# Reshaping a minibinder against CheW

The target is the chemotaxis protein CheW from Bacillales.

Target sequence: MSEKAVVFKINEEDYGIPISFVISIEKIPETNPIPQLPSFVKGIVKVRDELLPAIDLEELLYGSQLNLNEISRMIVLKTDKLSIGLFVREAKEIIDIPAELLKKVALMGYKKTKFFSGVANLEKGLITMIDPDLLVESLENIDAIQEYVENYEMA

Starting binder sequence: NKNRKKKQITRKEFIQMLKDHRPGYFTDEEISEMYDELLAKIKSDVIEGPDFVQFLVLLDEEIEKAEQQ

Predicted complex (target, then binder):
């Protein structure tokens, strides 16, 4: 069987997120930094009347801020703990990943790799798969981020 | 590059992670050589989480292929 995934680029590498997590793919919105939160939180954004944190995925994976350009996108994700927007360099396509070409991994004991769910080894290249629930759960200061978003909506 | 060094998987971490993944399969020295080879292949001064995950999957595929022969 297969599963559809959104394929995107960070640092010239291909990543995938199962489409079941994806609410939308948006142009990068204007954001205002939040000094009380980690630098990878670029601001609070509004999507379909819902407020959510915008997260710089390049900073999370590589430690450097994404240089935004015209092809950059925000992938809006629904997760169990907190919906988020992920900034990516480019959202390429939606593809079907045959189950036999997806090699799953379980690296839960390793903070730097635990949110990667596997690698799809396709004819056109490797796609590193991310589990958005594990990614959000792993964010530095996630409880503070969630509280900030919840209180922001009340204003 | 200091922020990238915080995200890197060090040689020591790489060795331990691979030993945990495939206990008893490789020596520390063999794994240390793999670390150097991976750095050269990815044209980088550091190995990061995505590099390790892709390496691990490809390594597992090679091992499985060899065991089928």
């Amino acid at each position: 069987m297969s599963e559809k995934a959104v394929v995107f680029k960070i640092n010239e590498e291909d990543y995938g997120i199962p489409i079941s997590f994806v609410i939308s793919i948006e142009k990068i919105p204007e954001t205002n930094p939040i000094p009380q939160l980690p630098s990878f939180v670029k601001g609070i954004v509004k999507v379909r009347d819902e407020l959510l944190p915008a997260i710089d995925l390049e900073e999370l994976l590589y430690g450097s801020q994404l240089n935004l350009n015209e092809i950059s996108r925000m992938i809006v994700l629904k997760t169990d703990k907190l919906s988020i927007g992920l900034f990516v360099r480019e959202a390429k396509e939606i593809i079907d990943i045959p189950a036999e070409l997806l090699k799953k991994v379980a690296l839960m004991g390793y903070k730097k790799t635990k949110f990667f769910s596997g690698v799809a080894n396709l004819e056109k290249g490797l796609i590193t798969m991310i589990d958005p629930d594990l990614l959000v759960e792993s964010l530095e200061n996630i409880d503070a981020i969630q509280e900030y978003v919840e209180n922001y909506e009340m204003a | 590059n200091k922020n990238r060094k915080k995200k890197q998987i060090t040689r020591k971490e790489f060795i331990q992670m691979l030993k945990d993944h495939r206990p008893g399969y490789f020596t520390d020295e063999e794994i240390s050589e793999m670390y150097d080879e991976l750095l050269a292949k990815i044209k980088s001064d550091v190995i990061e989480g995505p590099d390790f995950v892709q390496f691990l999957v490809l390594l597992d595929e090679e091992i499985e292929k060899a065991e089928q022969q």

All structures and outcomes here are computed predictions, and none has been tested by experiment.

## Step 1: Gln8 to Ala

The starting binder is our first reference. Its Gln8, in a loop, forms a backbone hydrogen bond to target Lys112. Replacing it with Ala has essentially no predicted effect on binding. The bond survives, as it needs no particular side chain, and the reference stays.

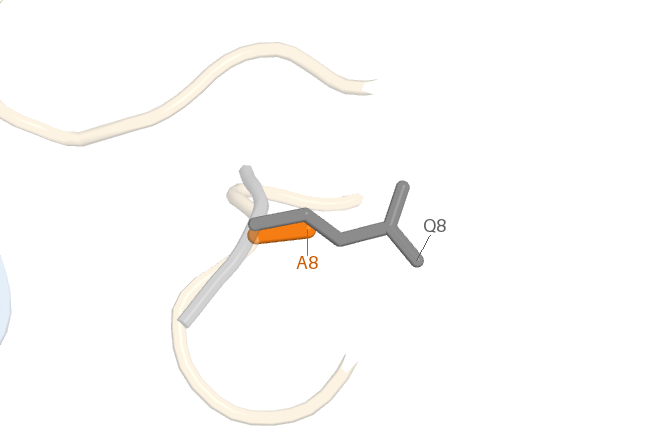
Binder Gln8 to Ala, with the old side chain gray and the new one orange; target residues, blue in close-ups, are too distant to appear here. Throughout, dashed lines are the polar contacts of just the one model drawn; the text goes by what most predictions agree on, which may be fewer bonds.

## Step 2: Glu61 to Asp

Binder Glu61, in helix 4, rests against target Lys103 and hydrogen bonds to target Asn121. The predicted interaction is about unchanged with Asp. However, the variant cannot be placed reliably, so whether the shorter acid reaches either partner is uncertain. We keep Glu61.

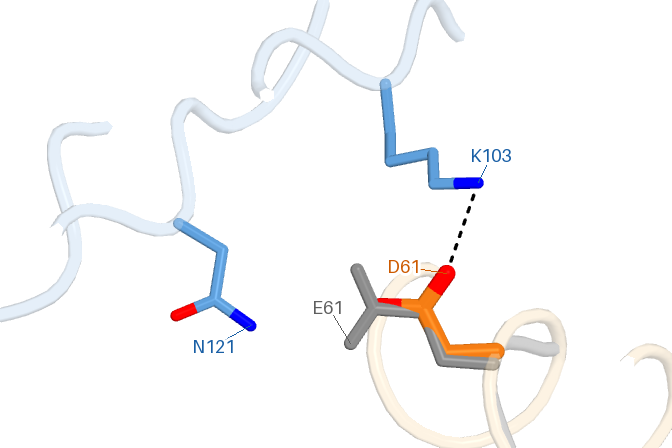
Binder Glu61 to Asp, beside target Lys103 and Asn121.

## Step 3: Leu58 to Phe and Glu64 to Ala

In binder helix 4, Leu58 touches target Leu126, while Glu64 grazes target Lys103. If we introduce Phe58 and Ala64, we see looser predicted binding, with no dependable docking arrangement. The ring may be too bulky, or the lost negative charge may matter. Neither replacement is kept.

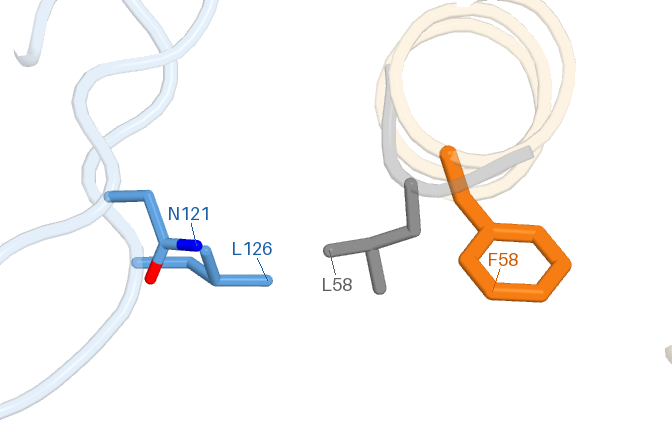
Binder Leu58 to Phe, beside target Asn121 and Leu126.

## Step 4: Pro50 to Ala and Gln54 to Lys

Both positions lie in binder helix 4. Pro50 sits against target Tyr15 and Phe116, and Gln54 lies on target Val119 and Leu126 while hydrogen bonding to target Thr128. Relative to the reference, the Ala50 and Lys54 variant is predicted to bind better, and it becomes the new reference.

Ala50 touches target Tyr15 and Thr128. Lys54 keeps both hydrophobic contacts and trades the hydrogen bond for a salt bridge with target Glu13. Elsewhere, binder Ile9 now meets target Lys112, and binder Val53 meets target Val105. Lysine's long carbon chain and charged tip plausibly suit this hydrophobic patch with an acid beside it, though this step cannot divide the credit.

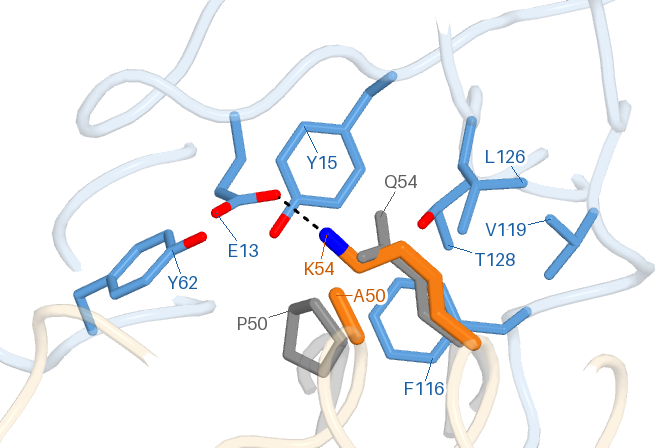
Binder Pro50 to Ala and Gln54 to Lys, with target Glu13, Tyr15, Phe116, Val119, Leu126 and Thr128 among the residues drawn.

## Step 5: Met17 to Leu and Glu61 to Pro

Binder Met17, in helix 2, nestles against target Tyr110 and Thr113, and binder Glu61 hydrogen bonds to target Asn121. With Leu17 and Pro61, the binder is predicted to fall far short of the reference. Its position on the target becomes uncertain. Proline cannot make that side-chain bond and tends to disrupt helices, but either replacement could be responsible. Both are dropped.

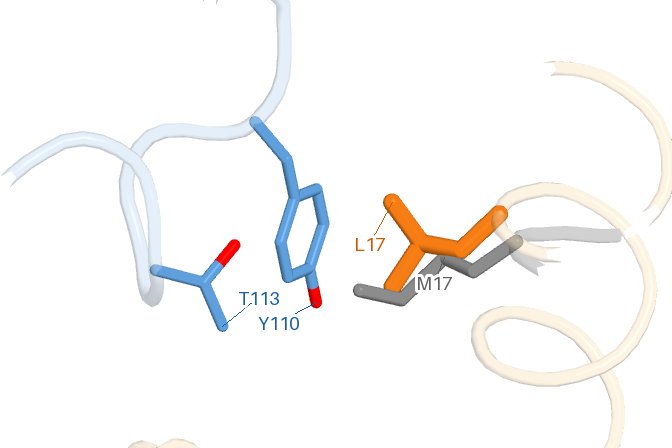
Binder Met17 to Leu, beside target Tyr110 and Thr113.

## Step 6: Arg4 to Leu

Binder Arg4, in helix 1, only brushes target Tyr62 and Gly63. Leu here is predicted to be unfavorable. It retains just a faint contact with Tyr62, and so small a change hardly explains the decline. Arginine may simply suit a largely exposed position better, and it stays.

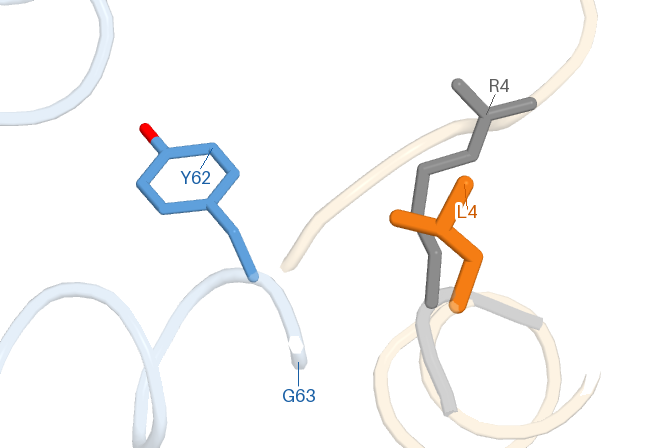
Binder Arg4 to Leu, near target Tyr62 and Gly63.

## Step 7: Glu13 to Arg

The binder's own Glu13, in helix 2, forms a salt bridge with target Lys112. The modelled interaction suffers greatly with Arg, and no trustworthy complex emerges. Reversing the charge probably turns an attraction into a repulsion, so the reference keeps its glutamate.

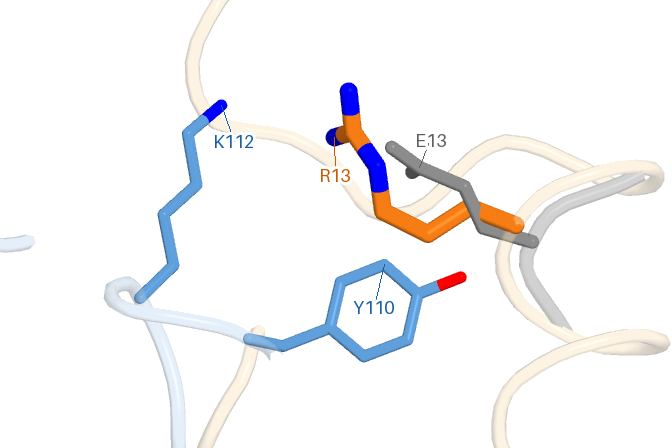
Binder Glu13 to Arg, beside target Tyr110 and Lys112.

## Step 8: Arg4 to Trp and Lys7 to Gln

In binder helix 1, Arg4 skims target Tyr62 and Gly63. Binder Lys7 hydrogen bonds to the backbone of target Leu60 and lies along target Leu61, Tyr62 and Gly63. If we introduce Trp4 and Gln7, we can expect looser binding.

Trp4 settles on Gly63, but Gln7 touches only Leu61, and binder Asn3 loses its contact with Gly63. The shorter Gln may lack lysine's reach, or the large Trp may displace its neighbors. The reference is unchanged.

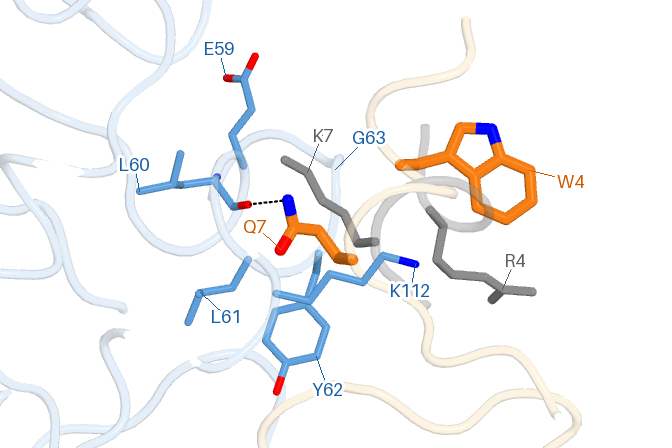
Binder Arg4 to Trp and Lys7 to Gln, with target Glu59 through Gly63 and Lys112.

## Step 9: Ile9 to Tyr and Asp20 to Thr

Binder Ile9, in a loop, touches target Lys112, while binder Asp20, in helix 2, leans on target Tyr110 and hydrogen bonds to it. Relative to the reference, the Tyr9 and Thr20 variant is predicted to bind far worse. Its placement is unresolved, so we can only suspect crowding by Tyr or the loss of aspartate's hydrogen bond. Neither is adopted.

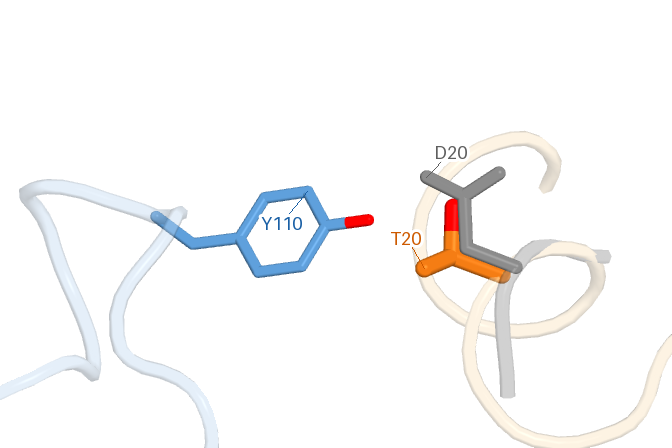
Binder Asp20 to Thr beside target Tyr110, with the variant laid onto the earlier design's pose.

## Step 10: Gly49 to Phe and Phe52 to His

Early in binder helix 4, Gly49 lies just within reach of target Lys112, Thr113 and Phe116, and Phe52 rests on target Leu107. With Phe49 and His52, the binder is predicted to underperform the reference badly, and it finds no convincing fit. A ring may not fit where glycine sat, and polar histidine may be a poor partner for leucine. We discard both.

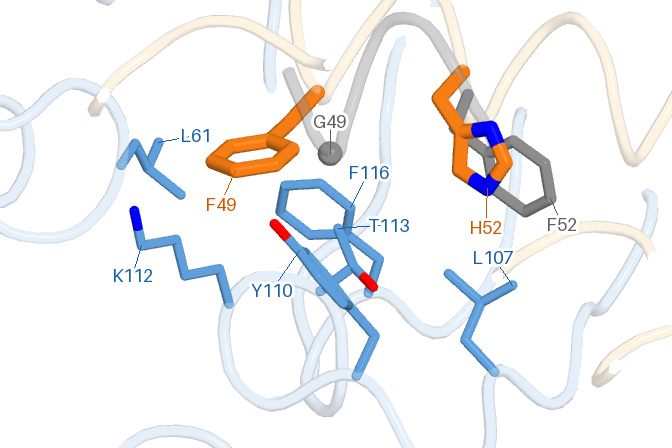
Binder Gly49 to Phe and Phe52 to His, with target Leu107, Lys112, Thr113 and Phe116 among the residues drawn.

## Step 11: Met17 to Leu

Binder Met17, the neighbor of target Tyr110 and Thr113, now changes alone. Leu is strongly unfavorable in the prediction and leaves the binding geometry undetermined. This replacement is therefore enough to produce a large loss like that in step 5. Methionine's flexible, unbranched chain may fit where a branched one cannot, so it stays.

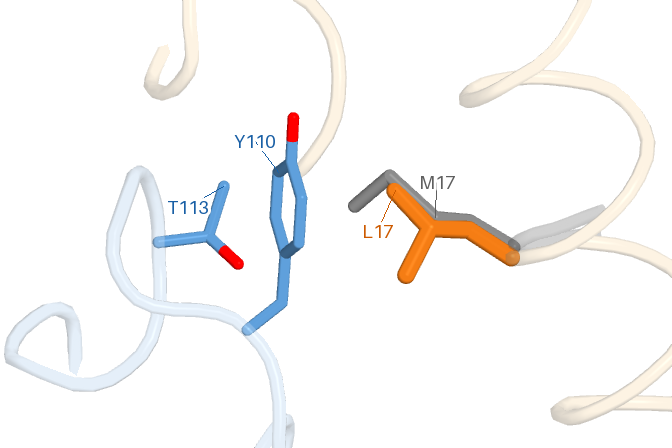
The single replacement of binder Met17 with Leu, beside target Tyr110 and Thr113.

## Step 12: Ile9 to Trp and Glu13 to Trp

Binder Ile9 touches target Lys112, and binder Glu13 pairs with that lysine's charge. The predicted interaction suffers severely when both become Trp, and the variant has no well-defined position. The salt bridge is no longer possible, and two large rings may also crowd the target's loop. The reference stands.

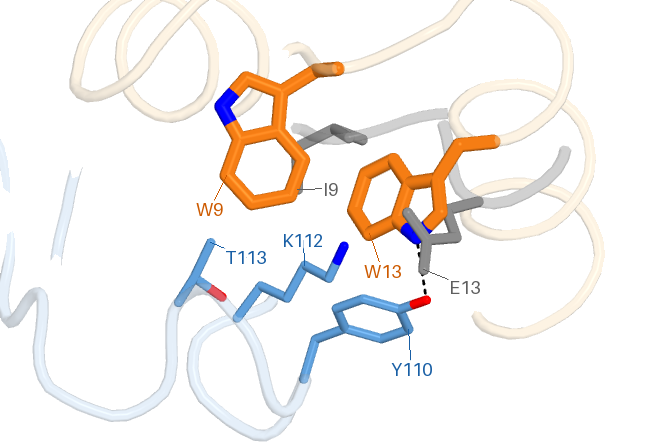
Binder Ile9 to Trp and Glu13 to Trp, beside target Tyr110, Lys112 and Thr113.

## Step 13: Met17 to Ile and Ala50 to Ser

Binder Met17 contacts target Tyr110 and Thr113, and binder Ala50 contacts target Tyr15 and Thr128. If we introduce Ile17 and Ser50, we see much looser predicted binding and no reliable complex. Ile is branched like Leu and may fit just as poorly, though serine's polar hydroxyl could also contribute. Both are set aside.

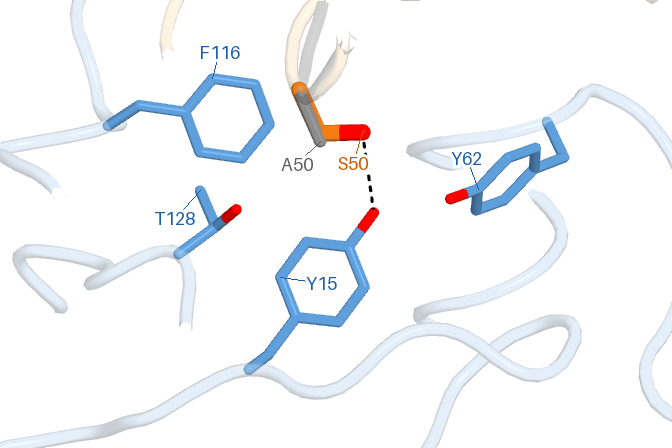
Binder Ala50 to Ser, with target Tyr15, Tyr62, Phe116 and Thr128.

## Step 14: Gln8 to Ala

Binder Gln8 still forms its backbone hydrogen bond to target Lys112, now in a design carrying Ala50 and Lys54. Relative to this reference, the Ala8 variant is predicted to bind far better, and it becomes the reference.

The backbone bond persists, binder Lys7 gains contact with target Leu60, and binder Glu13 now also presses against target Lys112. A smaller side chain may let the loop settle closer in this version of the binder. The contacts do not fully explain the contrast with step 1, but a replacement's effect can depend on the surrounding sequence.

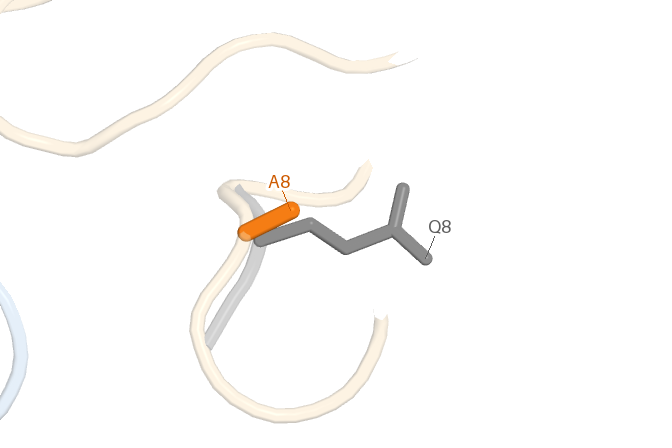
Binder Gln8 to Ala, with no target residue near enough to be drawn.

## Step 15: Lys54 to Gln

Binder Lys54 lies across target Val119 and Leu126 and forms a salt bridge with target Glu13. With Gln restored, the binder is predicted to underperform the reference. Gln keeps the hydrophobic contacts and regains its hydrogen bond to target Thr128, but loses the salt bridge. This single reversal suggests that the charge pair is worth more than the hydrogen bond, and we retain Lys54.

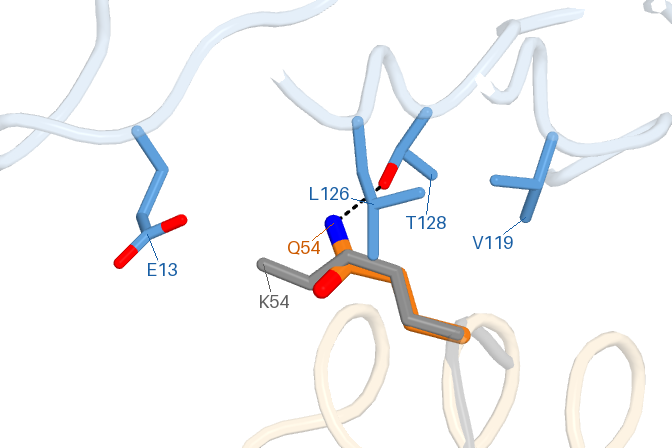
Binder Lys54 to Gln, with target Glu13, Val119, Leu126 and Thr128.

## Step 16: Glu13 to Ala and Glu61 to Arg

Binder Glu13 lies against target Lys112 and forms a salt bridge with it, while binder Glu61 hydrogen bonds to target Asn121. Ala13 with Arg61 is predicted to be highly unfavorable, and how the variant would dock is unclear. Ala cannot form the bridge, and Arg brings positive charge near target Lys103. Either could do harm, and neither is carried forward.

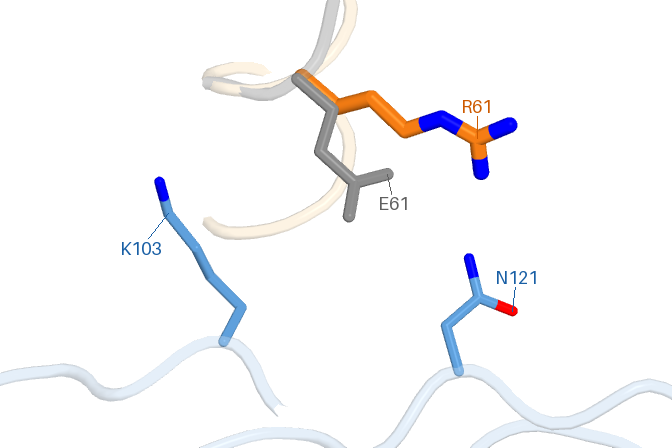
Binder Glu61 to Arg, beside target Lys103 and Asn121.

## Step 17: Glu48 to Phe

Binder Glu48, in the loop before helix 4, rests on target Tyr62. The modelled interaction benefits from Phe, and this variant becomes the reference. Phe48 touches the same tyrosine, and an aromatic ring is probably a better partner for it than an acid. The gain comes even though binder Ala50 loses contact with target Thr128 and binder Glu13 no longer presses against target Lys112, keeping only the salt bridge.

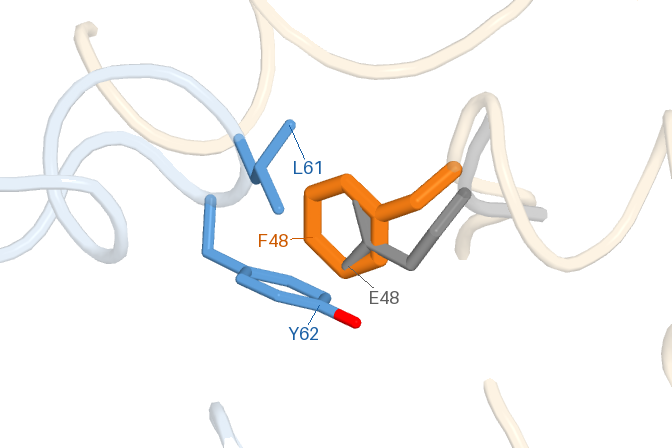
Binder Glu48 to Phe, beside target Leu61 and Tyr62.

## Step 18: Asp20 to Leu and Val57 to Met

Binder Asp20 touches and hydrogen bonds to target Tyr110, and binder Val57, in helix 4, sits on target Lys103 and Val119. If we introduce Leu20 and Met57, we can expect much looser binding.

Met57 keeps both contacts and also reaches target Asn121 and Leu126. Binder Ala50 regains target Thr128, and binder Leu56 meets target Val105. Leu20, however, makes no consistent contact with the target. Losing the bond to Tyr110 may outweigh the added packing, although neither replacement is tested alone. The reference is retained.

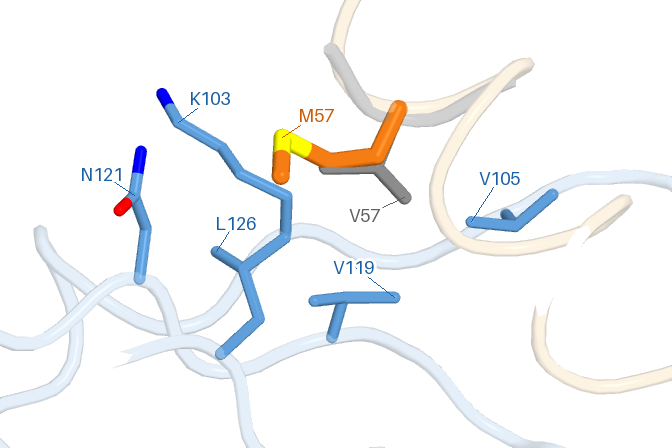
Binder Val57 to Met, with target Lys103, Val105, Val119, Asn121 and Leu126.

## The resulting design

The best design is the reference from step 17, which carries Gln8 to Ala, Glu48 to Phe, Pro50 to Ala and Gln54 to Lys. It is predicted to bind far better than the starting binder, with a confidently modelled interface.

Final binder sequence: NKNRKKKAITRKEFIQMLKDHRPGYFTDEEISEMYDELLAKIKSDVIFGADFVKFLVLLDEEIEKAEQQ

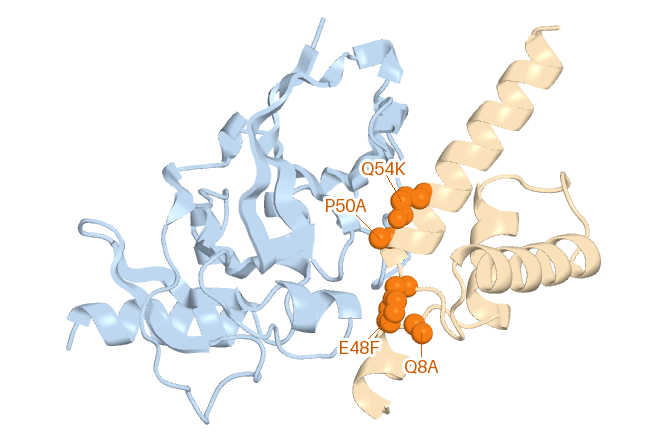
The whole final complex, with the target pale blue, the binder pale orange and the side chains that differ from the start as orange spheres.

## What CheW wants from a binder

Along binder helix 4, the predictions favor a hydrophobic face: small Ala50 at target Tyr15, Phe52 and Leu56 at target Leu107, Val53 at target Thr113 and Phe116, and Val57 at target Val119. Charged residues flank it, with binder Lys54 pairing with target Glu13, and binder Glu61 and Glu64 meeting target Asn121 and Lys103.

At the target loop spanning Tyr110 to Thr113, they favor an acid at binder position 13, unbranched Met at 17, a hydrogen-bonding Asp at 20 and, in the later design, Ala at 8. Around target Tyr62, they favor an aromatic ring at binder position 48, with Arg4 and the long Lys7 retained.

The predictions argue most clearly against positive charge at binder position 13, Leu at 4 or 17, and Gln in place of Lys54. Bulky rings at 9, 49 or 58 and the loss of Asp20 also call for caution, though they were tried only alongside other replacements.